Fitting a minibinder to a glutaredoxin surface

A patch of protein surface that mixes greasy side chains with charges and exposed backbone poses a chemical problem: a binder must cover the nonpolar parts without stranding polar groups away from water. Here the patch spans helices and loops of a glutaredoxin domain-containing protein from Acidobacteriota, and the binder is an 88-residue miniprotein. All structures and binding effects below are computed estimates that only experiments could confirm.

Target sequence: MSADEREPTTRRSDATERVPVTLYVVPGCPLCAQARAWLKQHRVSYVERDVANDFGALRTMYRLTRQPLVPVFERAGRALVRPSAQELTEFLL

Starting binder: GYKSLEDVLRKRIEELKKYKDIEYALVVPFISRKTKEIKKVKFLAVTKNGEEYGYTAEVDIHEENPEKILEKYKKEYKNFKFFLFETQ

In silico complex, binder last:
């Protein structure tokens, strides 16, 4: 997590685990919208990184996953690419 | 401007190849599957010393089969990684 490039004014707060979740997205991506909806429904605090407009996010996502896919959910240096709801529950809840 | 995905790839990759120490590069077109339009192609070159060069080609092209084009270039430029991201 380099210097913060994300948007200010997020609802990210101290979650029970205290390590923030990062969601890597591309604008207009339908699967990314579904990922946001899941996080909001389960009240998981998160920050977004837009890989289309942030070379640092693109680089970091590539190092984490080596895959050309979004959405990616990352916490504490571990990442899931396009996870199922079961995988998300195990990873984040 | 650029008339096709192949046109932008050809021109920009040839410019990147002028740098002798590139270890790998990421080439990322962003496409709407609904409209088949590409408005942006990002290029990120990483040198053997870890230096990074980013460039975004702002484009307005229609591409029916971007995967076929990318597979052609993947075979020709083995240290280039081609990622197709969907925006819609």
């Amino acid at each position: 997590m380099s210097a913060d490039e994300r948007e200010p004014t997020t609802r990210r707060s101290d979650a029970t685990e205290r390590v923030p979740v990062t969601l890597y997205v591309v604008p207009g991506c339908p699967l990314c919208a579904q990922a946001r909806a899941w996080l909001k429904q389960h009240r998981v605090s998160y920050v977004e990184r837009d890989v289309a407009n942030d070379f640092g996010a693109l680089r970091t996502m590539y190092r984490l996953t080596r895959q050309p896919l979004v959405p990616v959910f990352e916490r504490a240096g571990r990442a899931l690419v396009r996870p199922s709801a079961q995988e998300l529950t195990e990873f984040l809840l | 401007g650029y008339k096709s995905l192949e046109d932008v790839l050809r021109k920009r990759i040839e410019e990147l190849k002028k740098y002798k120490d590139i270890e790998y590069a990421l080439v990322v077109p962003f496409i709407s599957r609904k409209t088949k339009e590409i408005k942006k192609v990002k290029f990120l070159a990483v040198t053997k010393n870890g230096e990074e060069y980013g460039y975004t080609a702002e484009v307005d092209i229609h591409e029916e089969n971007p995967e076929k084009i990318l597979e052609k270039y993947k075979k020709e430029y083995k240290n280039f990684k081609f990622f197709l991201f969907e925006t819609q």

The binder presents a four-stranded sheet. Its Y24, L26, V28, L44 and F83 lie against the target's helical F55, L58 and Y62, while its F30 and F85 meet loops around target V26, A52 and P68. Binder E52 forms a salt bridge with target R59. Mutations always refer to the binder, and each candidate is compared with its parent, the best design so far.

We begin with K40M, in strand 2, where the lysine hydrogen-bonds to target N53. The modeled complex suggests that binding is essentially unchanged, so the parent stays. Methionine gives up the bond and only grazes target A52, implying that this bond contributes little.

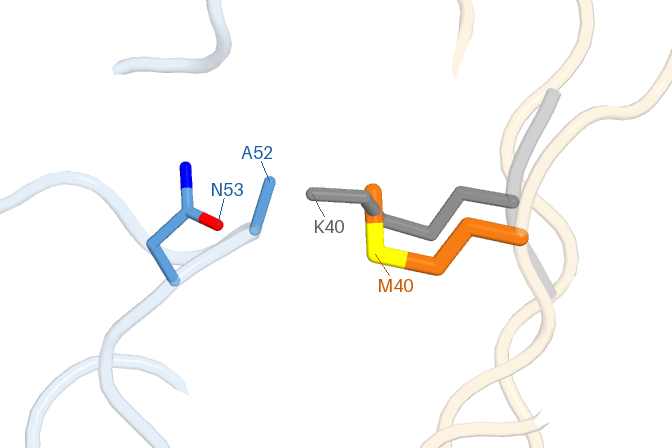
K40M near target A52 and N53, with the old side chain gray, the new one orange and target residues blue. Throughout, dashed lines are the polar contacts of just the one model drawn; the text follows the consensus of the predictions, so the two can differ.

G54R replaces a strand 3 glycine that only brushes target F55. This candidate is predicted to perform better and becomes the parent. Arginine rests against F55, and binder V46 now reaches target R59. Its long side chain probably covers aromatic surface that glycine leaves bare.

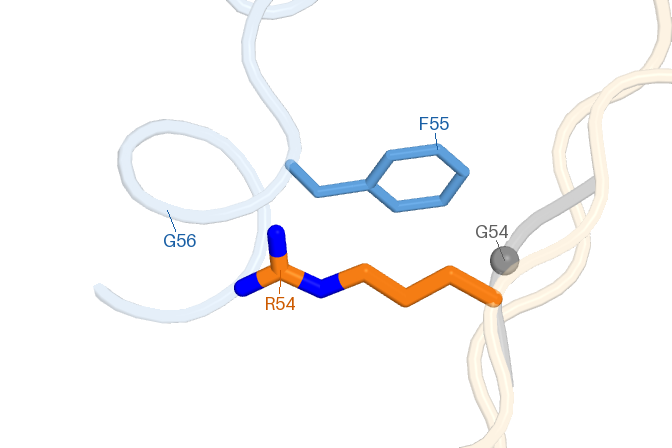
G54R beside target F55 and G56.

E86L changes a strand 4 glutamate in glancing contact with target V26. The candidate seems, in the model, to bind less strongly and is dropped. Leucine makes the same marginal contact, so the contacts do not explain the loss.

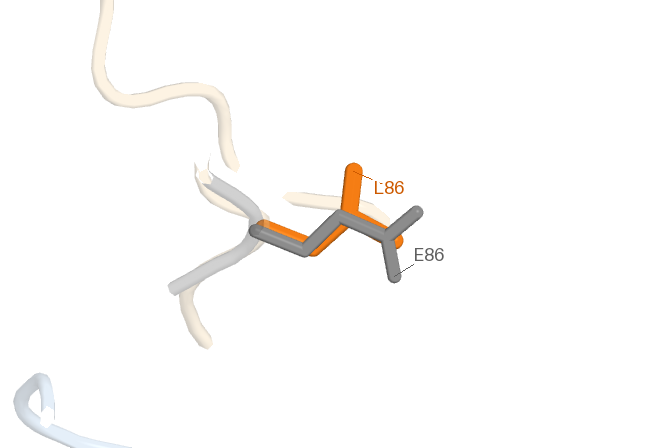
E86L, with no target residue close enough to draw.

Next come F30L, G50N, R54M and F85Y together. In the parent, F30 touches target V26 and A52, G50 skims R59, R54 covers F55, and F85 nestles among V26, V51, M61, P68, L69 and V70. For predicted binding, the set is severely detrimental. No reliable bound arrangement emerges. Shrinking one phenylalanine and adding a hydroxyl to the other could both disturb nonpolar packing, but neither is tested alone here.

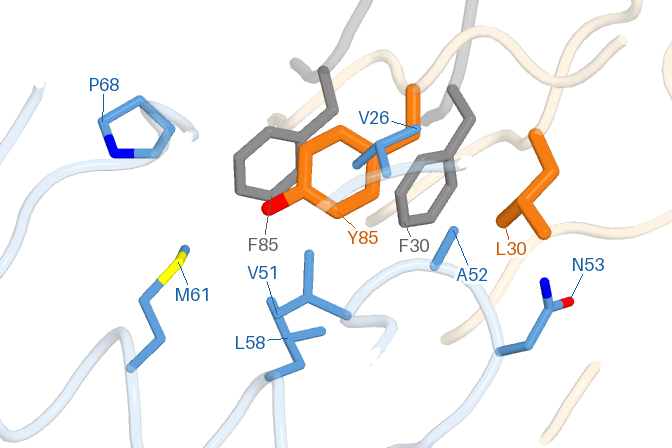
F85Y and F30L amid target V26, V51, A52, M61 and P68.

Another candidate combines K42R, R54K, F85L and E86K. K42 lies against target A52 and F55, while the other three sit as just described. The modeled complex suggests much looser binding. R42 hydrogen-bonds to the target's A52 backbone and K54 still covers F55, but K40 loses its own bond to that backbone, K86 makes no lasting contact, and L85 retains only target V26. The vacated space at 85 is a plausible, unproven cause.

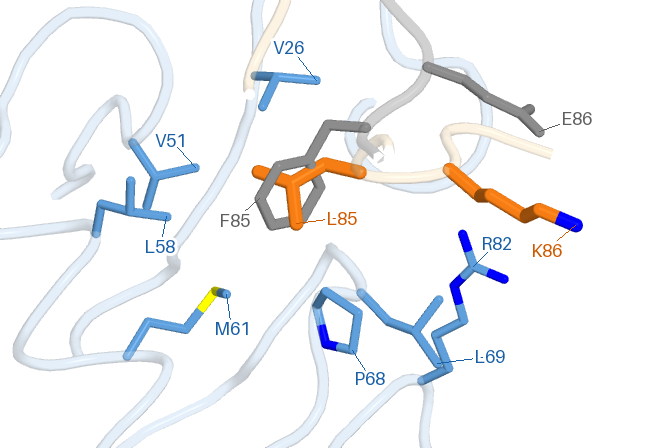
F85L and E86K with target V26, V51, M61, P68 and L69.

F30E, F43L, L44I and R54F alter the residue on target V26 and A52, a residue grazing F55, one spanning F55 and R59, and the arginine on F55, respectively. The candidate is predicted to perform far worse. The model cannot place it with confidence. A charge at nonpolar position 30 is one suspect among the four changes.

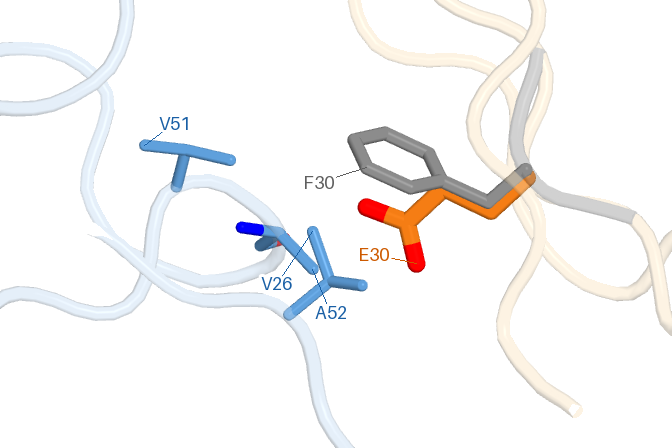
F30E, overlaid on the parent's pose, near target V26, V51 and A52.

F30L, L44F, Y55F and F85V revisit both loop-facing phenylalanines and the leucine on target F55 and R59, along with binder Y55, which skims target F55. This candidate seems to bind far less strongly in the prediction. Again there is no trustworthy placement. Smaller side chains at 30 and 85 may leave gaps, though the other mutations could share the blame.

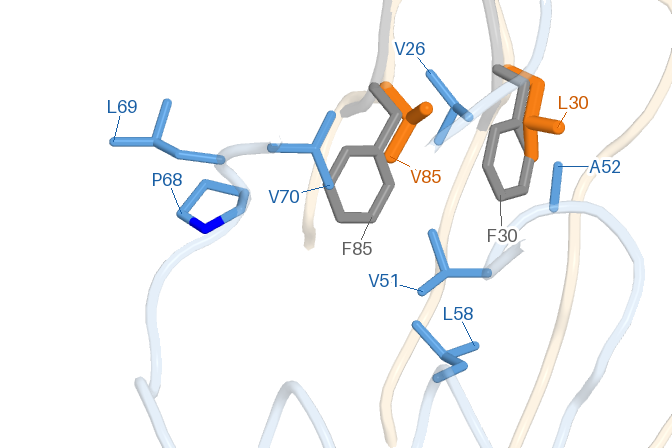
F85V and F30L, overlaid on the parent's pose, with target V26, V51, A52, P68 and L69.

T87I changes a strand 4 threonine that lightly touches target P27, G28 and C29. For predicted binding it is strongly beneficial, and this candidate becomes the parent. Isoleucine settles against target V26 and P27. Binder R33 gains hydrogen bonds to the backbone of P27 and G28, and binder Q88 pairs backbone to backbone with P27. Isoleucine keeps threonine's strand-friendly branching while replacing the hydroxyl with hydrocarbon, which probably seats this end of the sheet against the loop.

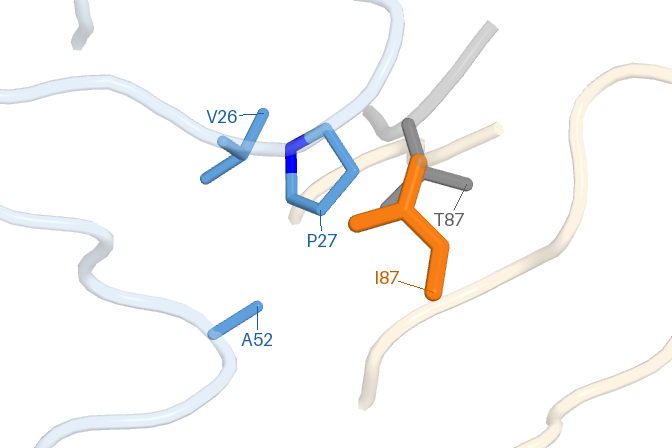
T87I beside target V26, P27 and A52.

Y55K replaces the strand 3 tyrosine at the fringe of target F55. The modeled complex suggests looser binding, so the parent stays. Lysine is equally peripheral. Binder Q88 gains contact with target G28 while R33 loses its bond to P27, but the link to the mutation is unclear.

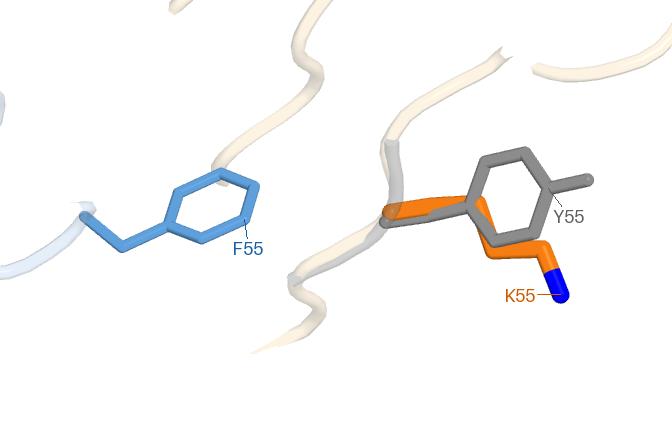
Y55K near target F55.

F30E now comes alone, replacing the strand 1 ring that in this parent contacts target V51 and A52. It is predicted to perform far worse. Glutamate scarcely reaches A52, and binder R33 and K40 lose hydrogen bonds, despite new contacts at G50 and F83. A carboxylate is costly to take out of water and probably cannot replace the ring's nonpolar packing.

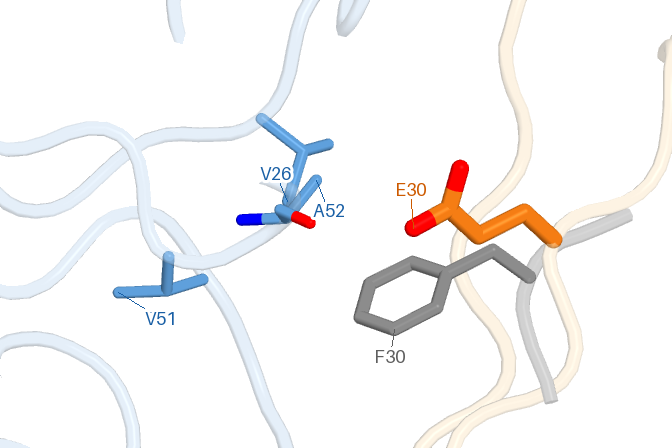
F30E beside target V26, V51 and A52.

P29V, K42L, Y55K and F83W follow. P29 has no lasting target contact, K42 lies on target A52, F55 and L58, Y55 skims F55, and F83 touches Y62 and P68. The candidate seems, by computation, to bind more strongly, and all four mutations pass to the new parent. Tryptophan keeps Y62 and P68 and extends to target L58, M61, R66 and Q67. L42 preserves lysine's contacts without its charge, V29 and K55 remain peripheral, and R33 loses its bond to P27. The larger ring is an attractive explanation, but it is not isolated. Y55K, unfavorable alone, may simply be carried along.

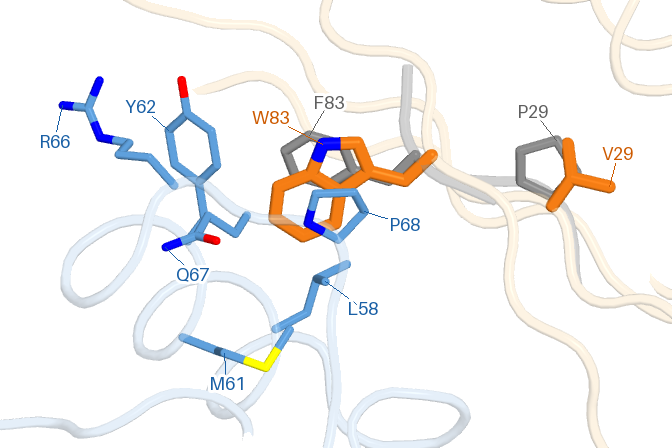
F83W and P29V, with target L58, M61, Y62, R66, Q67 and P68.

K11E reverses a charge in the binder's first helix, away from the interface. For predicted binding it is neutral and is not kept. Glutamate likewise stays clear of the target.

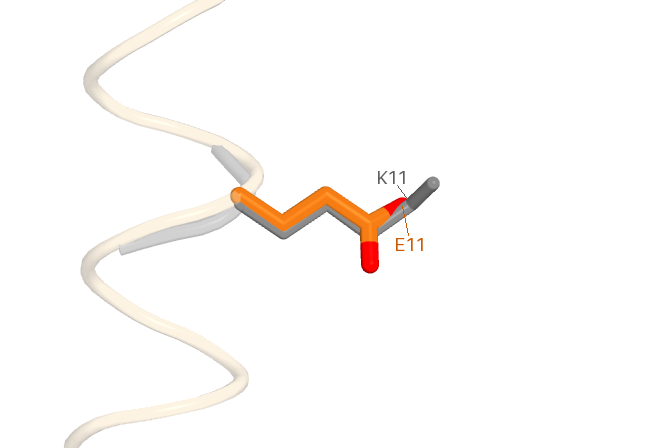
K11E, with no target residue near enough to show.

T47F changes a strand 2 threonine with no lasting target contact. The modeled complex suggests little change, and the parent stays. The ring finds no partner. Binder Y24 loses a hydrogen bond to target R59 and K81 approaches the like-charged target R66, apparently at little cost.

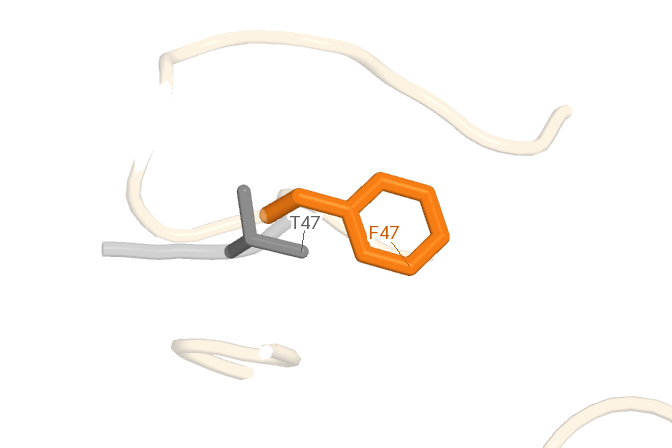
T47F, with no target residue within drawing range.

L16I alters another first-helix residue that is off the interface. It is predicted to perform on par with the parent, which is retained. Isoleucine makes no steady contact either, as expected for a conservative swap here.

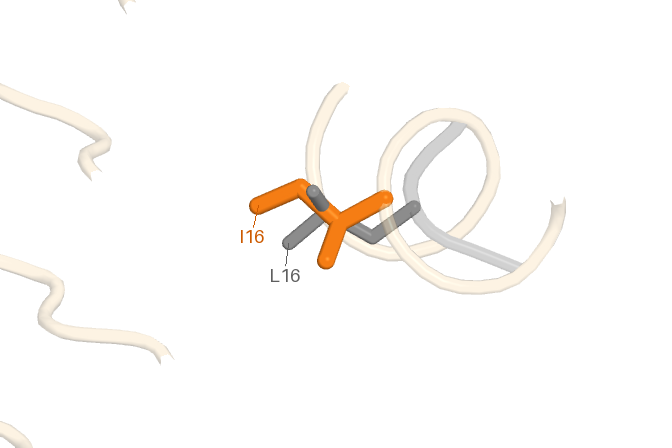
L16I, shown without any nearby target residue.

K81I replaces a strand 4 lysine lying against target Y62. The candidate seems to bind about as strongly in the model and is set aside. Isoleucine keeps the Y62 contact, suggesting that either hydrocarbon chain will do, while binder Y24, V46 and E52 lose some contact with target R59.

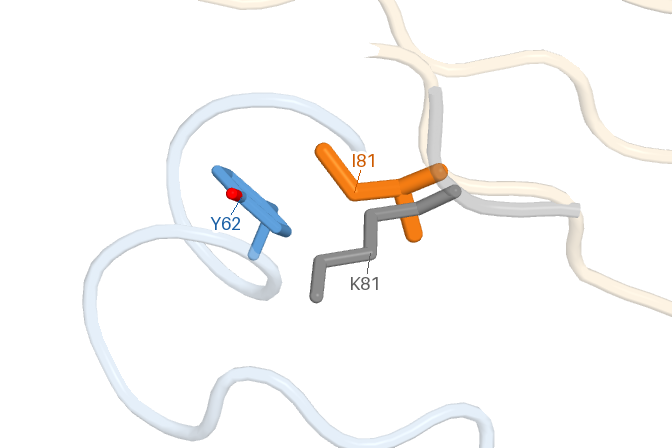
K81I beside target Y62.

L26I, R33L, F85I and I87T come together. L26 touches target L58 and Y62, R33 bonds to the G28 backbone and rests on P30, F85 meets V26, P68, L69 and V70, and I87 covers V26 and P27. For predicted binding the set is detrimental. I26 loses L58, L33 disengages, I85 loses L69 and V70, and T87 loses P27, as does binder Q88's backbone bond. Undoing T87I probably contributes, though all four positions give up contact.

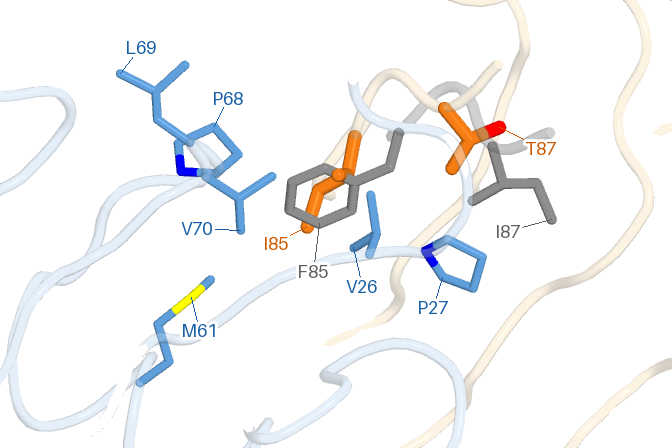
F85I and I87T with target V26, P27, P68, L69 and V70.

K78P changes a binder loop lysine with no lasting target contact. The modeled complex suggests no real change, so the parent stays. Proline also stays off the target. Binder Y24 and V46 lose contact with target R59 and binder R54 nears that like charge, with little apparent consequence.

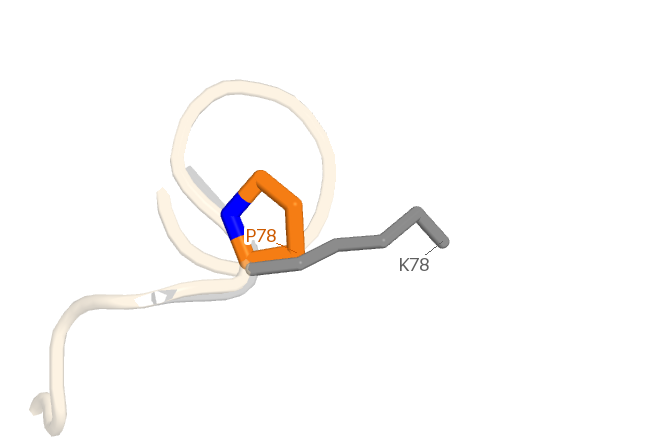
K78P, with no target residue close enough to include.

The best design overall carries P29V, K42L, G54R, Y55K, F83W and T87I. Its interface is modeled with confidence, and it is predicted to bind far better than the start.

Final binder: GYKSLEDVLRKRIEELKKYKDIEYALVVVFISRKTKEIKKVLFLAVTKNGEEYRKTAEVDIHEENPEKILEKYKKEYKNFKFWLFEIQ

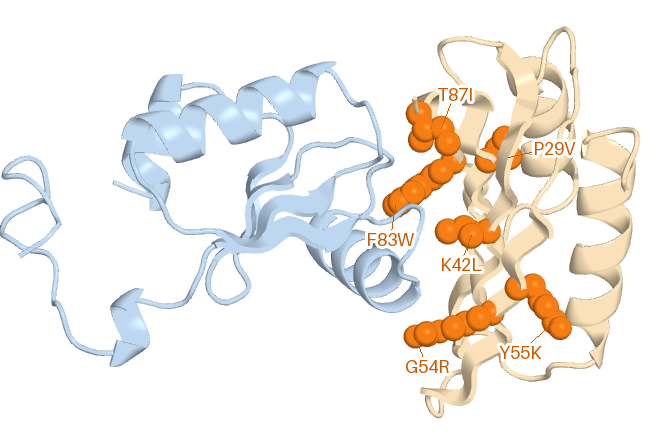
The final complex, with the target pale blue, the binder pale orange and side chains that differ from the start as orange spheres.

For this target, the predictions favor broad nonpolar coverage from the binder's sheet. They favor phenylalanine at 30 by target A52 and a branched hydrophobe at 87 on target V26 and P27, where binder R33 and Q88 can bond to the loop backbone. A long side chain at 54 suits target F55. With less certainty, because they were changed only in groups, they favor phenylalanine at 85 by target V26 and P68 through V70, tryptophan at 83 between target L58, Y62 and P68, and leucines at 26, 42 and 44 along the target's helix.

The predictions argue against a carboxylate at 30, threonine at 87 and, more tentatively, smaller or more polar residues at 85. Several polar contacts, including K40's bond to target N53 and Y24's to R59, appear dispensable, and adding hydrophobic residues where they do not reach the target, as at 47 and 86, brings no predicted gain.